An antibody Fv against a PemK/MazF family toxin

The surface covered by the binder took in the amino terminus of the target, a stretch of strand late in its sequence, and the loops and short helices nearby. The target was a PemK/MazF family toxin from a type II toxin-antitoxin system of Anaerolineae. All structures and binding outcomes below were computed, not measured.

Target sequence: MGLLKRGWVVLASYPFTDLTAVRRRPALVVPASDRPGDDCILAFITSRTEKVGATDLLLDVADPDFAAMGLRVSSVVRCGKLMTLSHRLLVGRIGYLSDQPMKQVNTRLRVALEL

Starting Fv: VH: DVQLQESGPSLVKPSQTLSLTCSVTGDEGYTFTLSWIRKFPGNRLEYMGYVFVKGKKHYNPSLKSRISITRDTSKNQYYLDLNSVTTEDTATYYCANDLGWYWGQGTLVTVSA VL: DIVLTQSPATLSVTPGNSVSLSCRASQSIKESVHWYQQKSHESPRLLIKFNRPFHSGIPSRFSGSGSGTDFTLSINSVETEDFGMYFCQQAYSEPDTFGGGTKLEIK

Computed backbone of the complex, before any changes:
């Protein structure tokens, strides 16, 4: 209890620019889970699957491991859309990505960050 | 605003099953991992466990043979069952998110003949 | 299991004074210590995570320090609202464990 682990799918509260709405959406925990800190780095997850770019990873409902991800529908991890959020904005863990999808996330992160 | 609330009987007889419910609101209908913790008289806290996706369970080994943590995603409810209770199971029972900052108010369960 | 030993069991303090609460782990948990406050008839409240305030709303008078096996929660200039129980917790090694608590009370 109290730790975040790399590869977790969490529910996070995202403040919107109009300040009148807070929406809770899935996000992927990117850094290693054993690092201390007040904030966490998350990769954005969207159900908008119309465009899957070079830095995106499609999470397909047909994937045998999809049920473990905690997502409702096919989704896209936007590895080029990283955000730093306070831990308090996290509601809880809803799922995780297994090792194989996480290897694909690593590749997309390297492309997005030009490393 | 996320809120957690425990409910269930406040009195249970020895050898029976202690059964509690945690109801969650404000979570947009997602099912997240939820932990159970209890506080004994004398202020000792014990982490009891949680259930995760795919029915994967993580229980404190001291409770492993007696505990079951389950959930009903359609009702957004989480359940704690503790079998074969004794007076030593008298405690205040809490549900909390597994990150540690959303807690229910707690419910005192007394095990007594 | 990792045992967390908190001392003292009770600490009496006059408001305005500073205090330090000790938590000792039976084996190294590196920096993986968390501190909770619990007042009478309330649920635990997370104050400190990995020796740092949980978020910016935690009063700056609370701070954590230590690594390995010896950890300290410091409260500078105790206020009347600070009285209650304080627990340390580790989630470094399963199962998660809590310390026995320190009761902070008015002198």
């Amino acid at each position: 209890m109290g730790l975040l682990k790399r590869g977790w799918v969490v529910l996070a509260s995202y403040p919107f620019t109009d300040l009148t709405a807070v929406r809770r959406r899935p996000a992927l925990v990117v850094p290693a889970s054993d690092r201390p800190g007040d904030d966490c780095i998350l990769a954005f997850i969207t159900s908008r699957t119309e465009k899957v770019g070079a830095t995106d990873l499609l999470l397909d409902v047909a994937d045998p491991d999809f049920a473990a991800m905690g997502l409702r529908v096919s989704s896209v991890v936007r590895c080029g859309k990283l955000m730093t959020l306070s831990h308090r904005l996290l509601v809880g863990r809803i799922g995780y990505l297994s090792d194989q999808p996480m290897k694909q996330v690593n590749t997309r992160l390297r492309v997005a960050l030009e490393l | 605003d996320v809120q957690l609330q425990e409910s269930g009987p406040s009195l249970v007889k020895p050898s029976q099953t202690l059964s509690l419910t945690c109801s969650v609101t404000g979570d947009e209908g997602y099912t997240f991992t939820l932990s159970w913790i209890r506080k004994f008289p004398g202020n000792r806290l014990e982490y009891m466990g949680y259930v995760f996706v795919k029915g994967k369970k993580h229980y404190n080994p001291s409770l492993k043979s007696r505990i079951s943590i389950t959930r009903d995603t359609s009702k957004n409810q989480y359940y704690l069952d503790l079998n074969s209770v004794t007076t030593e199971d008298t405690a205040t029972y809490y549900c909390a998110n597994d990150l540690g900052w959303y807690w229910g108010q707690g419910t005192l369960v007394t095990v007594s003949a | 299991d990792i045992v967390l030993t908190q001392s003292p069991a009770t600490l009496s303090v006059t408001p305005g004074n500073s205090v330090s609460l000790s938590c000792r782990a039976s084996q190294s948990i590196k920096e993986s210590v968390h501190w909770y406050q619990q007042k009478s008839h309330e649920s635990p409240r997370l104050l400190i995570k990995f020796n740092r305030p949980f978020h910016s709303g935690i009063p700056s008078r609370f701070s954590g320090s230590g690594s390995g096996t010896d950890f300290t929660l410091s409260i500078n200039s105790v206020e009347t609202e600070d009285f209650g129980m304080y627990f340390c917790q580790q989630a470094y090694s399963e199962p998660d464990t809590f310390g026995g608590g320190t009761k902070l009370e008015i002198k």

Binder residues carry the prefix H: or L: for the heavy or light chain and are numbered sequentially along each chain. Residues without a prefix belong to the target. Each mutant was made from, and compared with, the best design so far, called the working design.

1. H:G100A added a methyl group in CDR-H3, where the glycine only grazed Met1. The predicted verdict was a loss. The alanine rested against Met1 and H:Lys54 reached Ala67, so the contacts did not explain the decline. The loop may have needed the backbone freedom of glycine.

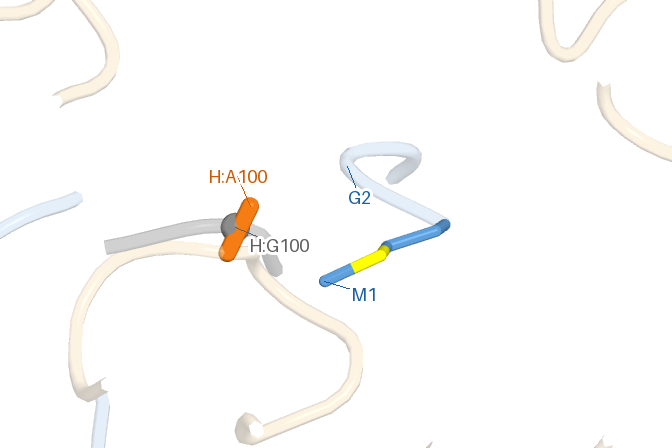
H:G100A beside Met1 and Gly2, with the old side chain in gray, the new one in orange and target residues in blue. Here and below, any dashes link polar atoms that lie close in one sampled model; only those that persist from model to model count as bonds in the text.

2. H:F32D replaced a CDR-H1 ring that lay over Val91 and Gly92. This mutant was predicted to bind far worse, and no reliable pose emerged. A short, charged side chain was probably ill suited to covering this nonpolar stretch of strand.

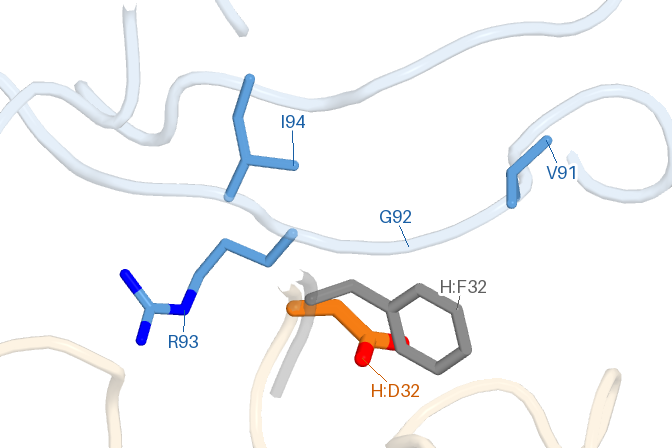
H:F32D with Val91, Gly92, Arg93 and Ile94.

3. H:Y30M altered the CDR-H1 tyrosine lodged among Leu11, Pro26, Arg72 and Ile94. With it, predicted binding came out far weaker, and the complex could not be placed with confidence. Methionine is hydrophobic but slender and flexible, suggesting that the site needed a broad, rigid ring.

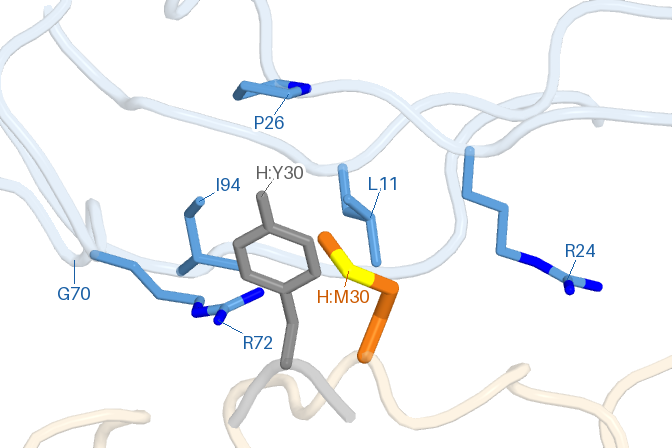
H:Y30M among Leu11, Pro26, Arg72 and Ile94.

4. H:Y50T shortened a CDR-H2 residue that leaned on Arg93. There was reason to expect much weaker binding. No dependable pose was available to inspect, but threonine may have been too small to support the arginine or the neighbouring binder loops.

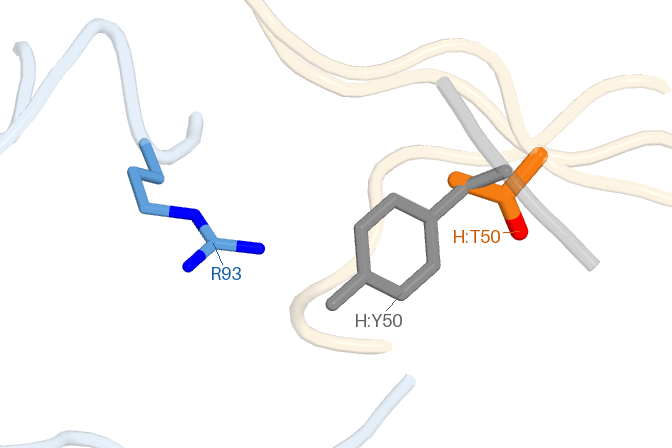
H:Y50T next to Arg93.

5. H:Y30W put a different aromatic residue in place of the tyrosine touching Leu11, Pro26, Arg72 and Ile94. The computed verdict was a gain, and the mutant became the working design. Tryptophan kept the same partners, while H:Glu28 added a hydrogen bond to the Arg24 backbone and H:Lys54 met Ala67. The larger ring probably filled the site more completely, consistent with the poor showing of methionine.

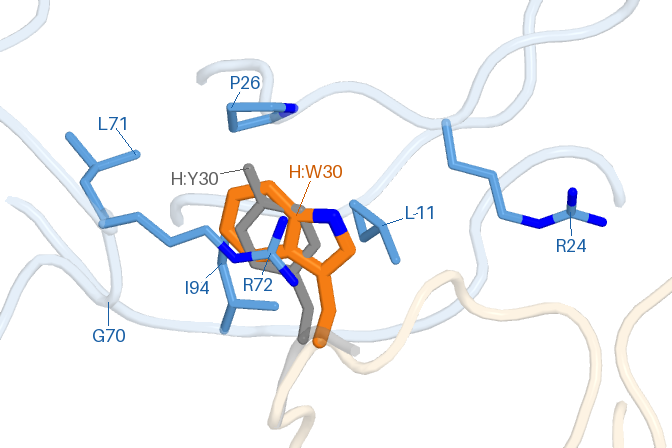
H:Y30W surrounded by Leu11, Arg24, Pro26, Arg72 and Ile94.

6. H:L99Y enlarged a CDR-H3 residue that sat against Leu90 and Gly92. The mutant was predicted to bind much worse. Tyrosine touched Leu4, His87 and Leu90 and hydrogen-bonded to His87, and Arg24 gained salt bridges to H:Asp1 and H:Glu28. However, H:Val2 left Val91, H:Phe32 left Gly92, and H:Glu28 lost its bond to the Arg24 backbone. The longer side chain seemed to have shifted the heavy chain on the strand.

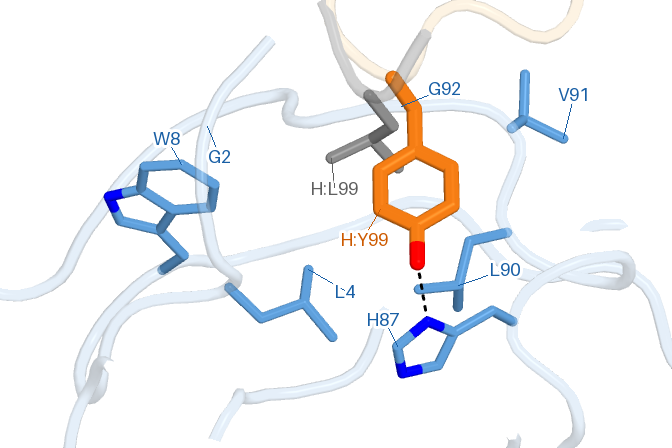
H:L99Y near Leu4, His87, Leu90 and Gly92.

7. L:D96L replaced a CDR-L3 aspartate that touched Met1 and hydrogen-bonded to its backbone. With this change, predicted binding came out stronger, and the leucine was carried forward. It stayed against Met1, whose backbone now bonded to L:His34 and L:Tyr36, although a few packing contacts lapsed elsewhere. A nonpolar wall probably suited the methionine side chain better, with other residues meeting the backbone's polar needs.

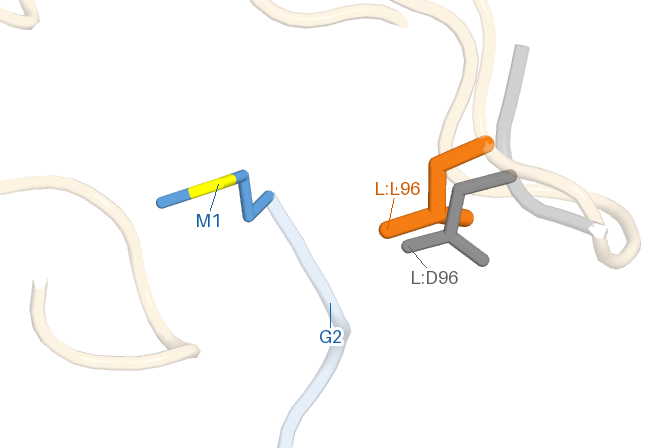
L:D96L beside Met1 and Gly2.

8. H:L99M changed the leucine that by then contacted Leu4 and Leu90 and shared a backbone hydrogen bond with Met1. The model gave reason to expect far weaker binding. Methionine touched Leu90 and Gly92 but lost both Leu4 and the bond to Met1, and H:Lys56 lost its hydrogen bond to Tyr96. Taken with the tyrosine mutant, this suggested that the compact, branched shape of leucine mattered more than hydrophobicity alone.

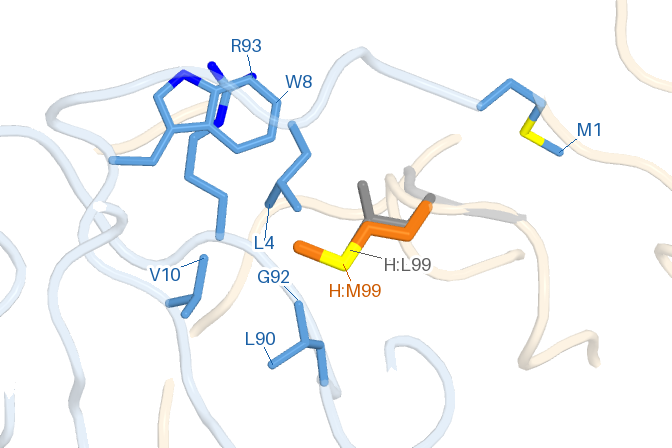
H:L99M with Met1, Leu4, Leu90 and Gly92.

9. L:F50I+L:F54W changed two CDR-L2 phenylalanines, the first lying on Leu3, Arg35 and Pro36, the second on His87 and Arg88. The predicted verdict was a gain, and both replacements entered the working design. L:Ile50 kept Leu3 and Pro36 and traded Arg35 for Asp34. L:Trp54 kept both helix partners and added a backbone hydrogen bond with His87. Either might have improved the fit, and their contributions could not be separated.

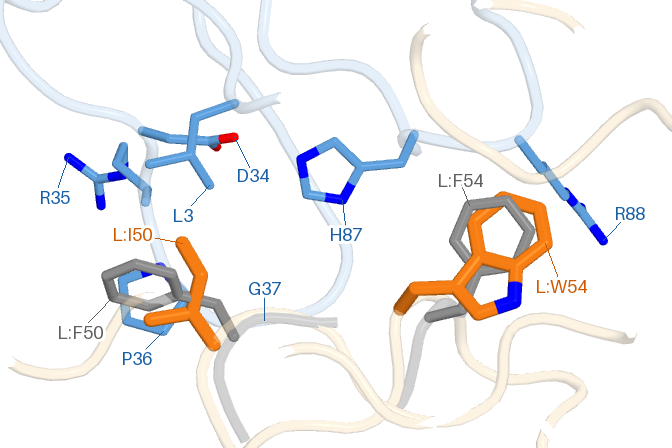
L:F50I+L:F54W with Leu3, Asp34, Arg35, Pro36, His87 and Arg88.

10. L:S56F placed a ring where a CDR-L2 serine just brushed Asp38. The mutant was predicted to bind about as well as the working design and was not retained. Phenylalanine made equally little contact, probably because this rim position offered it nothing to cover.

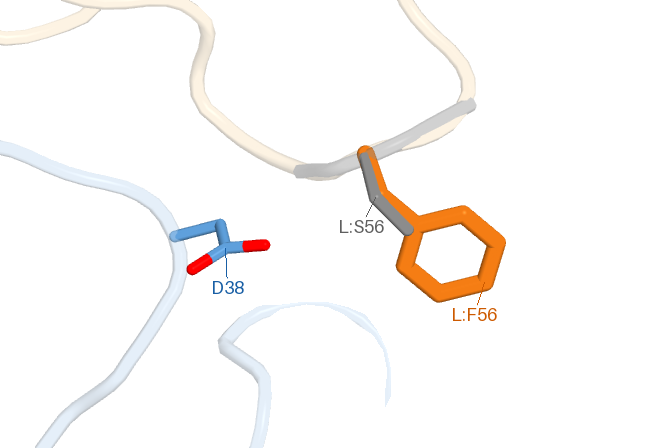
L:S56F near Asp38.

11. H:D27E+H:V53I lengthened a CDR-H1 aspartate that scarcely reached Leu11 and Arg24, and a CDR-H2 valine resting on Ala68. With the pair, computed binding came out about equal, and neither was kept. H:Glu27 met both its neighbours and formed a salt bridge with Arg24, while H:Ile53 stayed on Ala68. A backbone hydrogen bond to Arg72 passed from H:Glu28 to H:Gly29. The salt bridge may have been too exposed to add much, or the replacements may have offset each other.

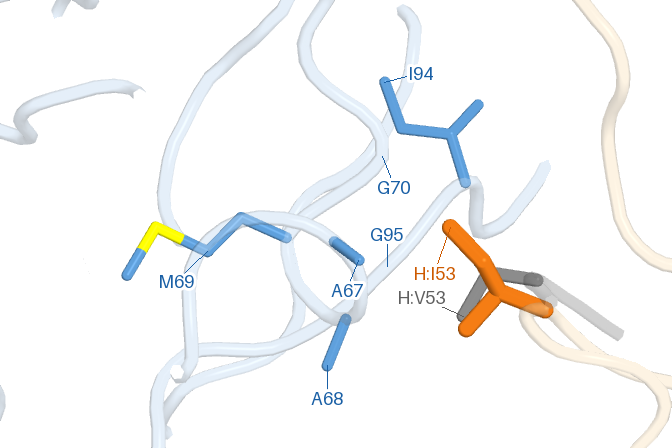
H:V53I, one of the two replacements, beside Ala67, Ala68, Ile94 and Gly95.

12. L:K49Q removed the charge from a framework lysine that formed a salt bridge with Asp34. There was reason to expect much weaker binding. Glutamine lay against Leu3 instead. H:Leu99 moved from Leu90 toward Leu3 and Trp8, H:Trp101 ceded its bond with the Leu90 backbone to H:Tyr102, and L:Trp54 left Arg88. The charge pair had probably helped to hold this whole region in register.

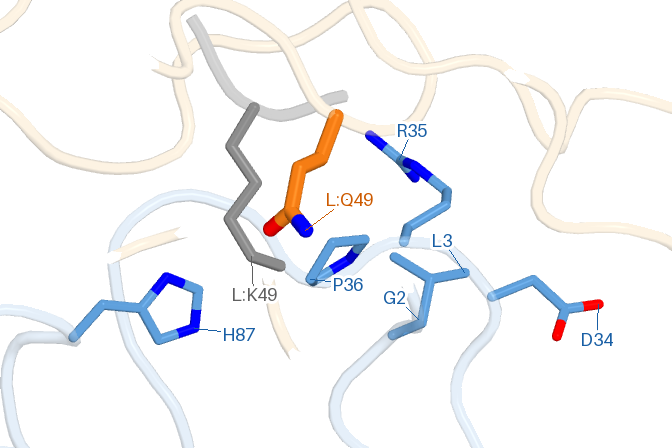
L:K49Q with Leu3, Asp34, Pro36 and His87.

13. H:N97G removed a CDR-H3 side chain that hydrogen-bonded to the Val91 backbone. The computed verdict was a large loss, and the mutant had no trustworthy pose. Glycine could not supply that bond and may also have loosened the base of the loop.

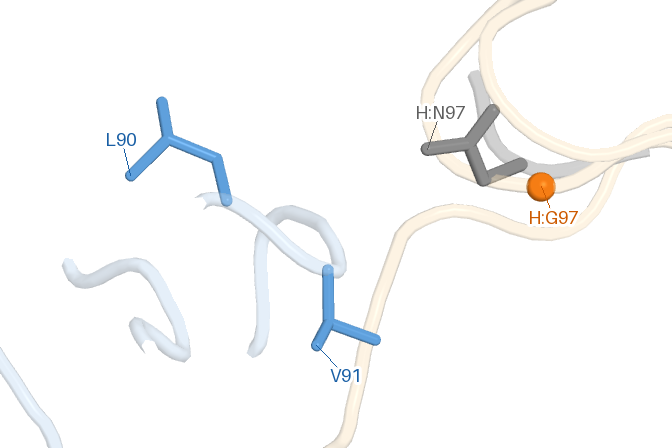
H:N97G laid onto the pose of the working design, beside Leu90 and Val91.

14. H:W30D+L:H55Y replaced the tryptophan among Leu11, Pro26, Arg72 and Ile94, together with a CDR-L2 histidine touching Arg88. The mutant was predicted to bind far worse. L:Tyr55 still touched Arg88, but H:Asp30 reached only Leu11 and Arg24, and the backbone hydrogen bonds from CDR-H1 to Arg24 and Arg72 disappeared. Loss of the ring was the likelier cause, given H:Y30M, though neither replacement was tested alone.

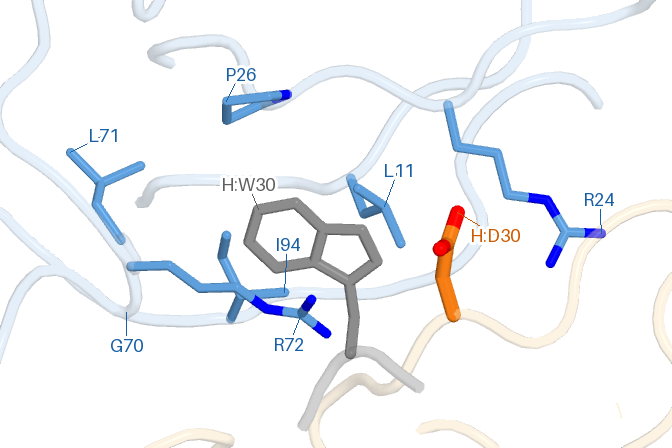
H:W30D, one of the two replacements, among Leu11, Arg24, Pro26, Arg72 and Ile94.

15. H:D98E extended a CDR-H3 aspartate that formed a salt bridge with Arg93 and a backbone hydrogen bond with Gly2. With glutamate, predicted binding came out about equal, so the aspartate stayed. Both interactions survived, and the longer side chain also touched Trp8. The site apparently accepted an acid of either length.

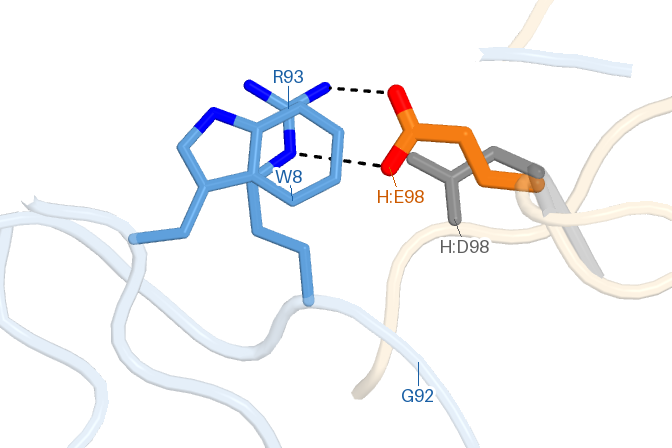
H:D98E with Trp8, Gly92 and Arg93.

16. L:S32L enlarged a CDR-L1 serine that hardly met Leu3. Binding was expected to be neither stronger nor weaker, and the replacement was not adopted. Leucine did settle against Leu3, but may have added little because L:Ile50 and L:Ala91 already covered that residue.

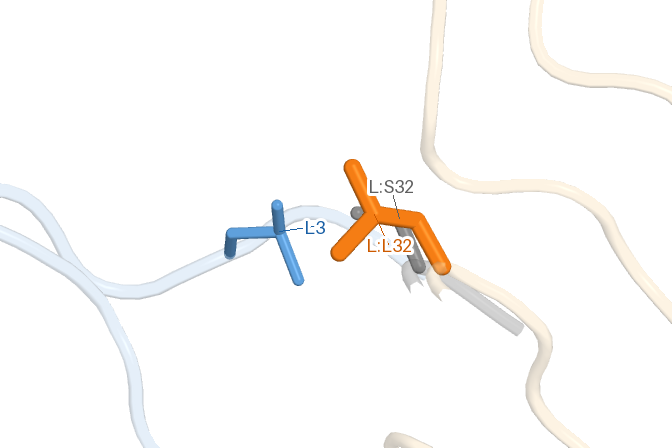
L:S32L next to Leu3.

The best design overall was mutant 9, which carried H:Y30W+L:F50I+L:F54W+L:D96L and was predicted to bind far better than the starting Fv.

Final Fv: VH: DVQLQESGPSLVKPSQTLSLTCSVTGDEGWTFTLSWIRKFPGNRLEYMGYVFVKGKKHYNPSLKSRISITRDTSKNQYYLDLNSVTTEDTATYYCANDLGWYWGQGTLVTVSA VL: DIVLTQSPATLSVTPGNSVSLSCRASQSIKESVHWYQQKSHESPRLLIKINRPWHSGIPSRFSGSGSGTDFTLSINSVETEDFGMYFCQQAYSEPLTFGGGTKLEIK

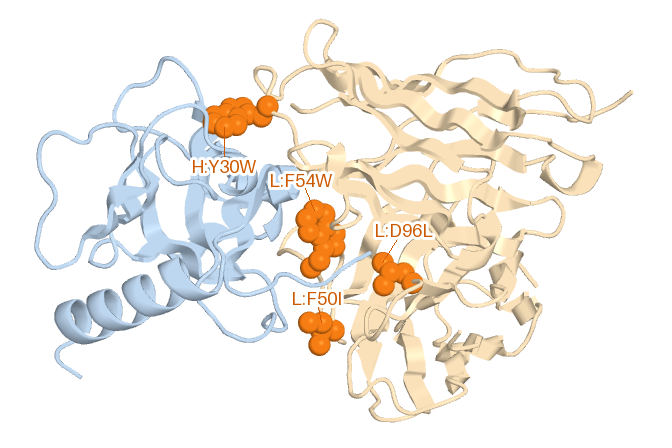
The whole final complex, with the target in pale blue, the binder in pale orange and the side chains that differ from the start as orange spheres.

The predictions favored a binder anchored along the target from Leu90 to Arg93. This called for an aromatic ring at H:32 over Val91 and Gly92, an asparagine at H:97 bonded to the Val91 backbone, an acid at H:98 facing Arg93, and a leucine at H:99 against Leu4 and Leu90. Beside this strand, the site formed by Leu11, Pro26, Arg72 and Ile94 favored a large aromatic residue at H:30, with tryptophan the best of those tried. Glycine was preferred to alanine at H:100, and tyrosine to threonine at H:50, although that tyrosine was not among the final contacts.

On the light chain, the predictions favored leucine at L:96 against Met1, a positive charge at L:49 opposite Asp34, and L:Ile50 with L:Trp54 as a pair. They argued against shrinking the aromatic anchors, lengthening H:Leu99, or removing the polar partners of Val91 and Asp34. Extra bulk at L:32 and L:56 brought no predicted benefit, and new contacts did not make up for disturbing the central ones.